Designing an antibody against an acyl carrier protein

The most distinctive residue of this site is a serine at the start of a helix, where acyl carrier proteins typically attach their phosphopantetheine arm. The target is such a protein from Streptosporangiales, and the binder is an antibody Fv. All structures and binding outcomes here are computed, and none has been measured.

Target sequence: MSGAQPDGVTVDAVVAVIRRHLAELLVMEPDEIDPDLPLTAYGLDSQSAVSLVAVLEDWSGAPIDAAIVFDRPSVAELAEAAVAAVQGRPAT

Starting antibody: VH: EVQLVESGGGLVQPGGSLRLSCAASGFTISKYGIHWVRQAPGKGLEWVAVVSGRRGTINYADSVKGRFTISADTSKNTAYLQMNSLRAEDTAVYYCSRELRVPRFGLAYWGQGTLVTVSS VL: DIQMTQSPSSLSASVGDRVTITCRASQDIWFNLAWYQQKPGKAPKLLIYSADTLQSGVPSRFSGSRSGTDFTLTISSLQPEDFATYYCQQGSIRTGYATFGQGTKVEIK

Modelled complex:
């Protein structure tokens, strides 16, 4: 069975990716990650926050401006930005 | 209700040893970072050590490495600070504190403190 | 090691004044800064974490901000109960340790 990762990128799907990544990084359960809290609430550093954006770029195949983490997005807001980046990518 | 109660402070001679206890209630200590922070009379706060069941499990300030050992006993819901080779500059009120679940190192809950005096 | 430098060491102000305390990190700590209030004979109380997020139960006259490695605690209208010493503190899972500033004593005229 083929995976459907990039074909139906939704905010909920990206939130799940972010939750799993943060949960591993912070030694938490994914459901302990509240998507409405800002990333700064999780006590990352600038490198870890930028690396999260790189994870989303690799997962989605769309470029995302890593400077967004300094705008203090919530998990949900970062997910929305990733979906927007995928939708704005030129068709090939 | 989250509560932390320190005990075990007292007067000790230089070179001596003392064990502080931090008895916790209202939460399970194995799920949180427990810190020791000290304050010399008339001085500021100095972070001493942390023990956690999460990433970054045990760490110490350079001023106490090799002399102090932090530990936790989950069956007693209690953290400990074993202090060896005590010096006059270790004289302080010692607080234990529980960090927030998120972020780490936000010290939201504090005990009343226990006084350690190192003097001849 | 990360150093935290607070200024001023002390200040006097009147009830109703706007009070500003600053703290500088010796290197980038992103938003990983907390502010504490301590009254004589009491344990410290967490006011702000993540540079600008108020801890539950803290009055809204307290606020925090970040500009690079410079952090500010502001009390918009000083109250008599705000007489205390204030500390900044860096700490995160990345550094694995905490560092406090030297403290700022706020005295009410």
């Amino acid at each position: 069975m083929s995976g459907a990762q990039p074909d139906g990128v939704t905010v909920d799907a990206v939130v799940a990716v972010i939750r799993r990544h943060l949960a591993e990084l912070l030694v938490m359960e994914p459901d302990e990650i509240d998507p409405d809290l800002p990333l700064t609430a999780y006590g990352l550093d600038s490198q870890s926050a930028v690396s999260l954006v790189a994870v989303l770029e690799d997962w989605s195949g769309a470029p995302i401006d890593a400077a967004i983490v300094f705008d203090r997005p919530s998990v949900a807001e970062l997910a929305e930005a990733a979906v927007a980046a995928v939708q704005g990518r030129p068709a090939t | 209700e989250v509560q932390l109660v320190e005990s075990g402070g007292g007067l000790v001679q230089p070179g001596g040893s003392l064990r502080l206890s931090c008895a916790a209630s209202g939460f399970t200590i194995s799920k949180y970072g427990i810190h020791w922070v000290r304050q010399a009379p008339g001085k500021g706060l100095e972070w001493v050590a942390v023990v956690s069941g999460r990433r970054g499990t045990i760490n110490y300030a350079d001023s106490v490495k090799g002399r102090f050992t932090i530990s936790a006993d989950t069956s007693k819901n209690t953290a400990y600070l074993q202090m060896n080779s005590l010096r006059a500059e270790d004289t302080a009120v010692y607080y234990c504190s529980r960090e927030l679940r998120v972020p780490r190192f936000g010290l939201a809950y504090w005990g009343q403190g226990t006084l350690v005096t190192v003097s001849s | 090691d990360i150093q935290m430098t607070q200024s001023p060491s002390s200040l006097s102000a009147s009830v109703g004044d706007r009070v500003t305390i600053t703290c500088r990190a010796s290197q980038d700590i992103w938003f990983n800064l907390a502010w504490y209030q301590q009254k004589p004979g009491k344990a410290p109380k967490l006011l702000i974490y993540s540079a600008d997020t108020l801890q539950s139960g803290v009055p809204s006259r307290f606020s925090g901000s970040r500009s690079g490695t410079d952090f500010t605690l502001t009390i918009s209208s000083l109250q008599p109960e705000d007489f205390a010493t204030y500390y900044c503190q860096q700490g995160s899972i990345r550094t694995g340790y905490a560092t406090f500033g030297q403290g700022t004593k706020v005295e009410i005229k």

Numbering is sequential along each chain. The serine is target S46, which follows a loop formed by G43, L44 and D45. Residues labelled heavy-chain or light-chain belong to the antibody. Each variant is made from and compared with the baseline, the best design so far, initially the starting antibody.

What happens with light-chain F31L, N32S and S92R?

Prediction: Binding is expected to be far weaker, so the baseline stays. In CDR-L1, light-chain F31 lies against target T40 and R72, while light-chain N32 contacts target G43 and hydrogen-bonds to the L44 backbone. Shorter side chains may fall short of these partners, and arginine adds bulk where light-chain S92 grazes target G43. The variant cannot be placed reliably, so its contacts are unknown.

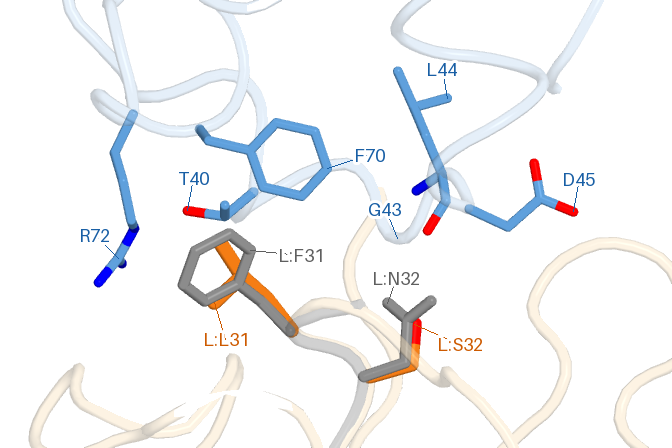
Light-chain F31L and N32S on the baseline's pose near target T40, G43, L44 and R72, with old side chains gray, new ones orange and target residues blue. Each close-up shows one of several predicted models, with close polar atoms joined by dashes; the discussion ignores those that don't recur across predictions.

How does heavy-chain R54Y fare alongside light-chain F31L?

Prediction: It scores far below the baseline and is dropped. No dependable pose emerges. Heavy-chain R54, in CDR-H2, only brushes target V27 and M28, so suspicion falls on the recurring F31L: leucine lacks a flat ring to lay against the target's arginine.

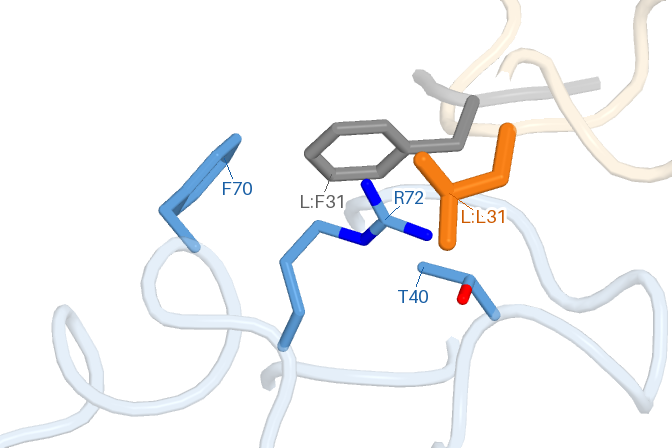
Light-chain F31L on the baseline's pose, with target T40, F70 and R72.

What about heavy-chain R54Q and V102A with light-chain N32R?

Prediction: The model finds this variant much less likely to bind, and it is set aside. Its pose is uncertain. Heavy-chain V102, in CDR-H3, nestles against target M28, A41 and Y42, where alanine could leave a gap. Arginine may also be too long to reproduce the backbone hydrogen bond of light-chain N32.

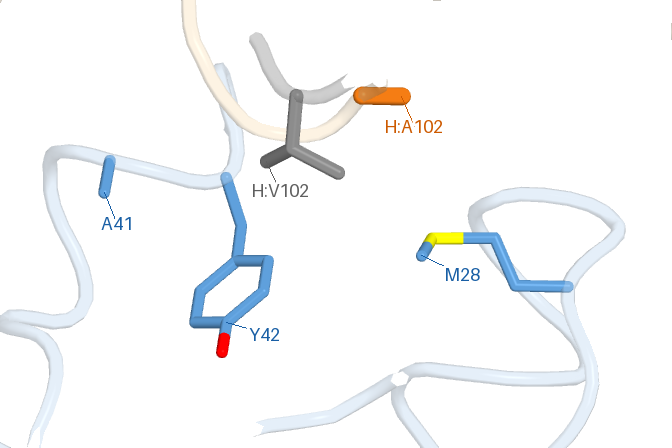
Heavy-chain V102A on the baseline's pose, with target M28, A41 and Y42.

What follows from heavy-chain I29F and R55K plus light-chain W30F?

Prediction: The set is expected to boost binding and becomes the baseline. In CDR-L1, phenylalanine keeps the tryptophan's contacts with target T40, D45, S46 and A49, gives up L44, and reaches V69 and F70. The smaller ring may fit that hydrophobic patch better. Heavy-chain K55 also rests on target V27, which the arginine only skimmed, so the credit cannot be assigned. Heavy-chain position 29 stays off the interface.

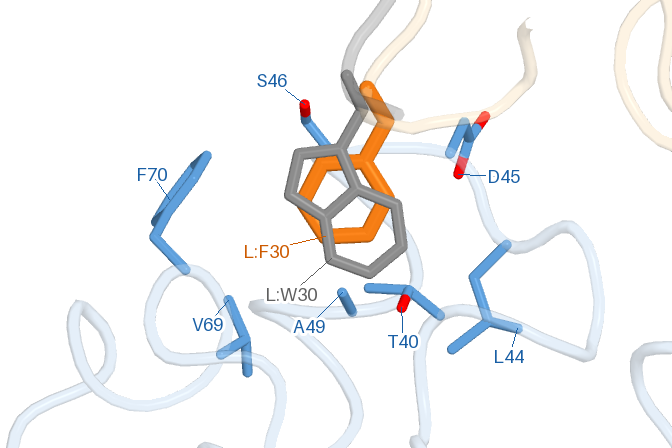
Light-chain W30F among target T40, D45, S46, A49, V69 and F70.

How do heavy-chain F105W and light-chain R94G compare?

Prediction: The pair scores above the baseline, and both replacements are kept. In CDR-L3, glycine surrenders the arginine's salt bridge to target D45 and hydrogen bond to S48, while heavy-chain position 105 makes no steady contact before or after. Elsewhere, heavy-chain P103 gains contact with target Y42, and light-chain I93 with L26. The loops may be settling into a closer fit.

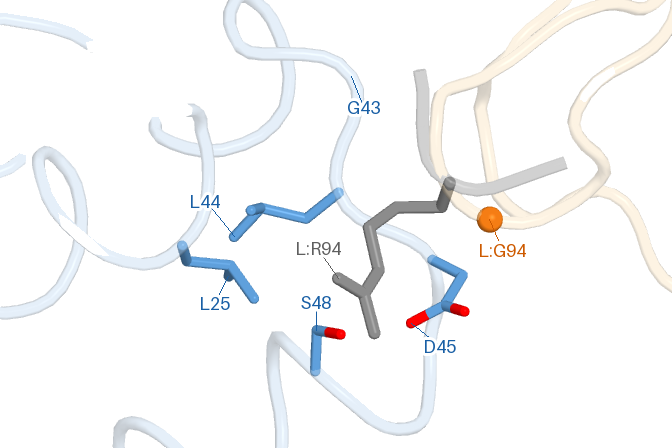
Light-chain R94G near target D45 and S48.

What do light-chain F31R and S92N do?

Prediction: They greatly diminish modelled binding and are discarded. The pose is unresolved, but F31R would replace a ring lying on target R72 with a like charge, a plausible source of repulsion. The accompanying CDR-L3 change, beside target G43, could also contribute.

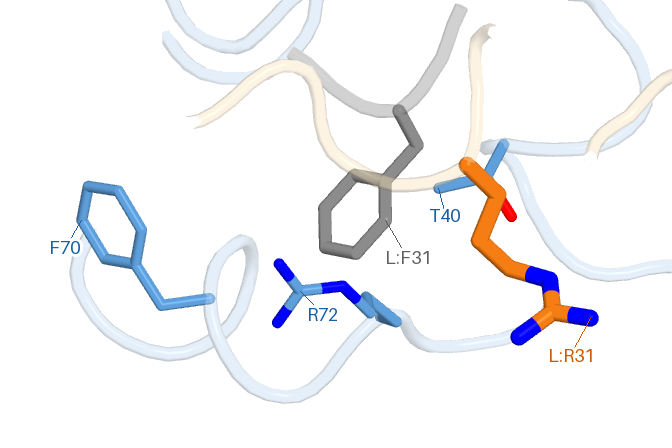
Light-chain F31R with target T40, F70 and R72.

What is the effect of heavy-chain V102P and light-chain I93G?

Prediction: Computed binding is much weaker, leaving the baseline unchanged. Proline loses the valine's contact with target Y42 and only brushes M28. Glycine gives up the isoleucine's hold on target L26 and merely skims G43 and D45. Light-chain F31 gains target F70, apparently too little to offset the lost hydrophobic packing.

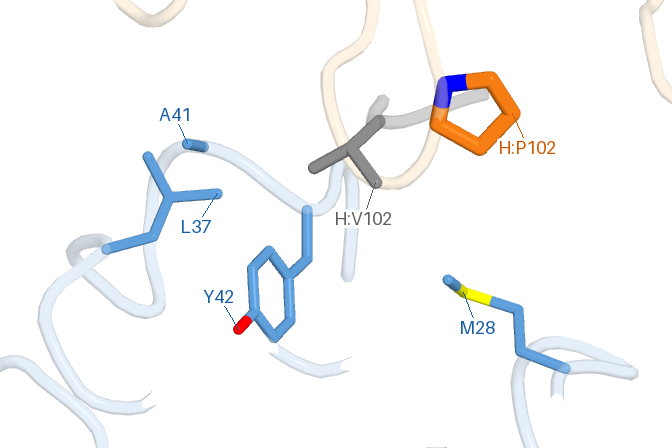
Heavy-chain V102P near target M28, A41 and Y42.

How does the antibody respond to light-chain F30N and S50Y?

Prediction: The pair is expected to be severely damaging and is not kept. The model finds no convincing arrangement. Asparagine would put a small polar group against target A49 and F70. In CDR-L2, tyrosine would add a bulky ring where light-chain S50 hydrogen-bonds to the target T40 backbone.

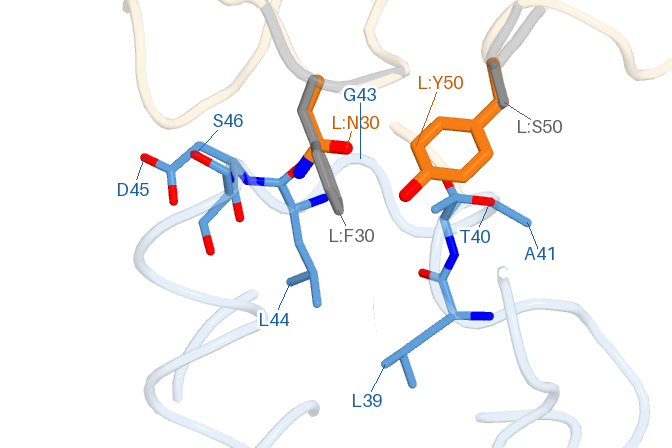
Light-chain F30N and S50Y on the baseline's pose, near target T40, D45 and S46.

What comes of heavy-chain R54K with light-chain D52P?

Prediction: Modelled binding is stronger, making this the baseline. Proline abandons the CDR-L2 salt bridge to target R72 and hardly meets that residue, while light-chain F31 gains target F70. Neither side chain at heavy-chain position 54 makes steady contact here. The contacts do not clearly explain the gain.

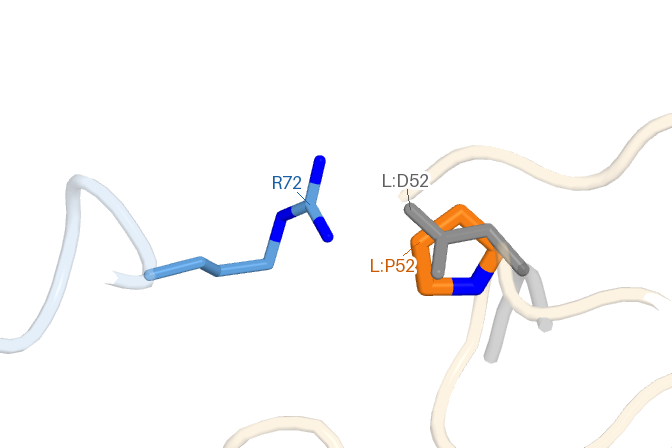
Light-chain D52P beside target R72.

What if heavy-chain R101V and R104K accompany light-chain N32Y?

Prediction: This variant scores far below the baseline and goes no further. It has no trustworthy pose. Heavy-chain R101 lies along target M28 and forms a salt bridge with E32, which valine cannot make. Tyrosine may crowd the target's G43–L44 loop. R104K keeps its charge at a position only grazing target L26, making it a less obvious cause.

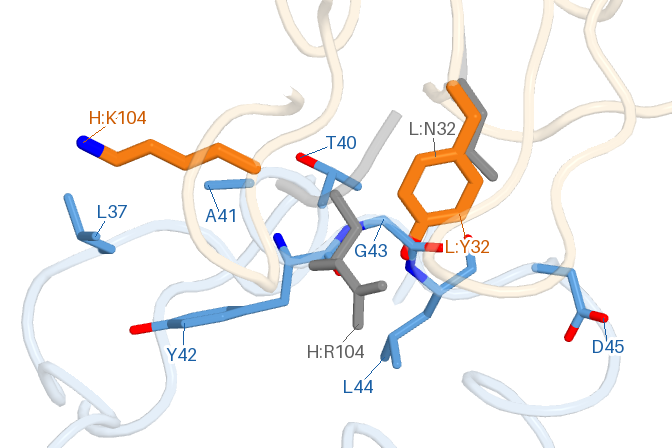
Light-chain N32Y and heavy-chain R104K on the baseline's pose, with target Y42, G43 and L44.

How do heavy-chain V102T and light-chain D28E and F30Y perform?

Prediction: By the model, the variant is far less likely to bind, and the baseline stands. The replacements look conservative, yet the pose becomes uncertain. Threonine brings a hydroxyl toward target A41 and Y42, and tyrosine brings one to the V69–F70 patch, where burying it may be costly. Glutamate could overshoot the hydrogen bond from light-chain D28 to target S46.

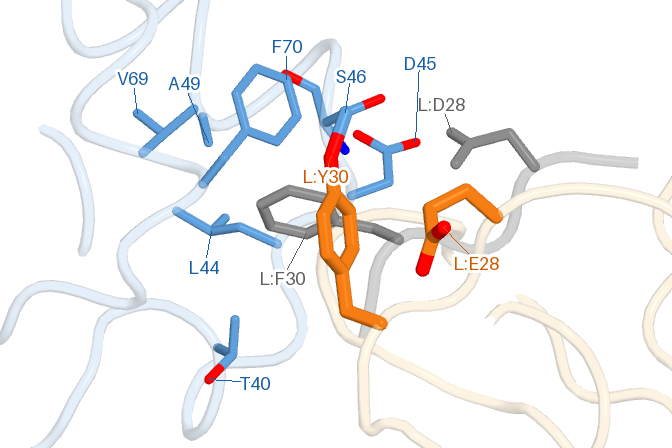
Light-chain F30Y and D28E near target S46, A49, V69 and F70.

What happens when heavy-chain V102I joins light-chain N32W?

Prediction: Binding is expected to diminish sharply, so neither is retained. No reliable complex is obtained. Both side chains grow, one against target A41 and Y42, the other against the G43–L44 backbone. Crowding is plausible, though the isoleucine alone might be tolerated.

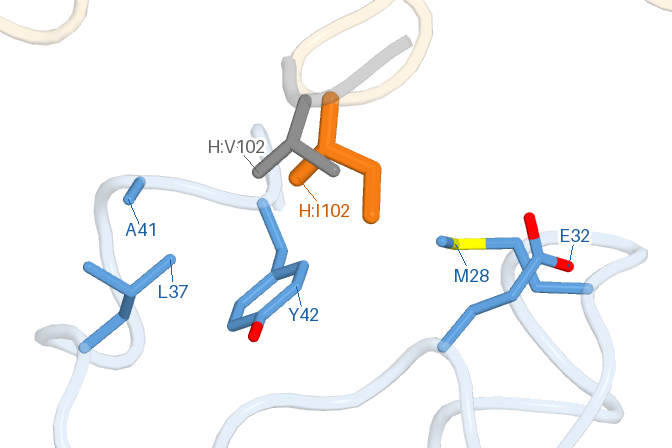
Heavy-chain V102I on the baseline's pose, with target M28, A41 and Y42.

What about heavy-chain R104E with light-chain F30W and P52D?

Prediction: The combination is computed to be highly damaging and is dropped. Its contacts cannot be established. The light-chain replacements restore starting residues, though tryptophan may forfeit phenylalanine's fit against target V69 and F70. R104E reverses a CDR-H3 charge near target L26, which could be unfavorable at a site containing acidic E32 and D45.

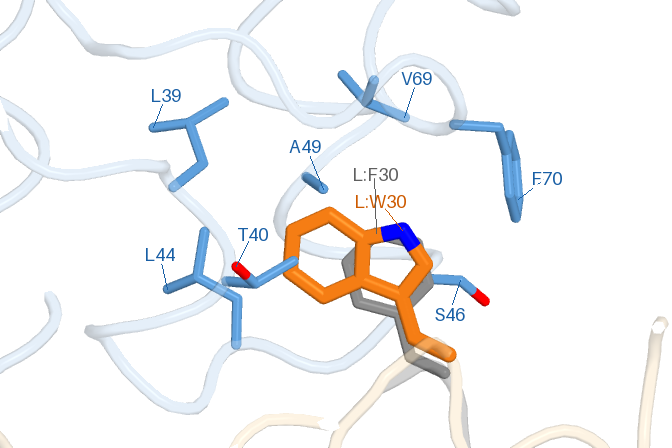
Light-chain F30W with target T40, S46, A49, V69 and F70.

Where do light-chain D28S and I93T lead?

Prediction: They score far below the baseline, which remains. Serine loses the hydrogen bond to target S46, threonine loses the contact with L26, and heavy-chain P103 no longer rests on target Y42. Both new side chains may be too short to reach their partners.

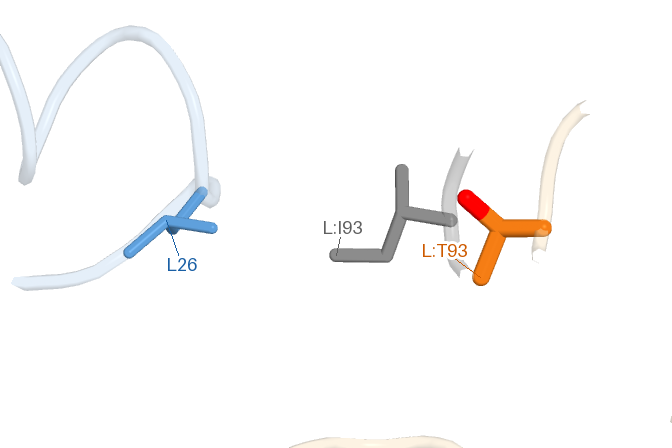
Light-chain I93T beside target L26.

What results from heavy-chain G106V and light-chain P52D?

Prediction: The pair is expected to be advantageous and is carried forward. Aspartate restores the salt bridge to target R72. Light-chain S50 trades its hydrogen bond to target T40 for a backbone hydrogen bond with R72, light-chain F31 loses target F70, and heavy-chain P103 gains A41. Heavy-chain V106, like the glycine, makes no steady contact but might stiffen CDR-H3. Since D52P also featured in a gain, the salt bridge's own worth is unsettled.

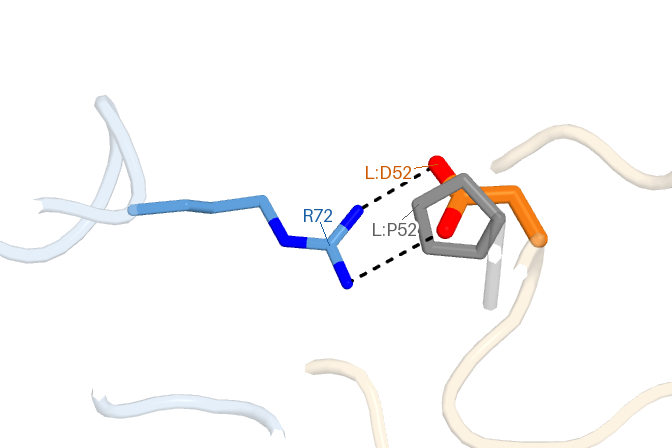
Light-chain P52D beside target R72.

How do heavy-chain K54Q and P103Y fare with light-chain F30L?

Prediction: Modelled binding is far weaker, and the variant is discarded. The pose is too uncertain to read. Heavy-chain K54 rests on target V27 in this baseline, and heavy-chain P103 fits against target A41 and Y42, where tyrosine could clash or alter the loop. Leucine may not span the phenylalanine's patch.

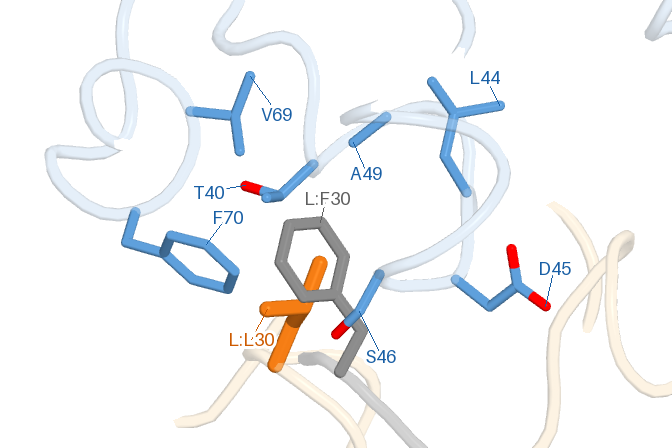
Light-chain F30L among target T40, S46, A49, V69 and F70.

The best design overall carries heavy-chain I29F, R54K, R55K, F105W and G106V, with light-chain W30F and R94G. It scores far above the start, and its interface is predicted with confidence.

Final antibody: VH: EVQLVESGGGLVQPGGSLRLSCAASGFTFSKYGIHWVRQAPGKGLEWVAVVSGKKGTINYADSVKGRFTISADTSKNTAYLQMNSLRAEDTAVYYCSRELRVPRWVLAYWGQGTLVTVSS VL: DIQMTQSPSSLSASVGDRVTITCRASQDIFFNLAWYQQKPGKAPKLLIYSADTLQSGVPSRFSGSRSGTDFTLTISSLQPEDFATYYCQQGSIGTGYATFGQGTKVEIK

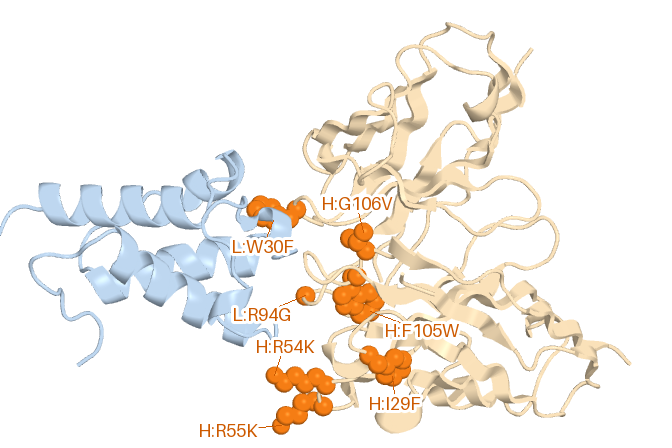
The final complex, with the target pale blue, the antibody pale orange and side chains that differ from the start as orange spheres.

Because replacements came in groups, the preferences at individual positions are inferences. On the light chain, the predictions favor phenylalanine at 30 across target S46, A49, V69 and F70, and another at 31 against target T40 and R72. They favor asparagine at 32 for the target L44 backbone, aspartate at 28 for S46, and hydrophobic isoleucine at 93 for L26. Light-chain S50 and D52 meet target R72 in the final design, although the salt bridges to R72 and D45 each appear dispensable.

On the heavy chain, the predictions favor compact, nonpolar V102 and P103 against target A41 and Y42, with R101 reaching M28 and E32, and they accommodate K54 on V27. They argue against crowding the target's G43–L44 loop, placing positive charge beside R72, and shrinking the hydrophobic anchors or making them polar.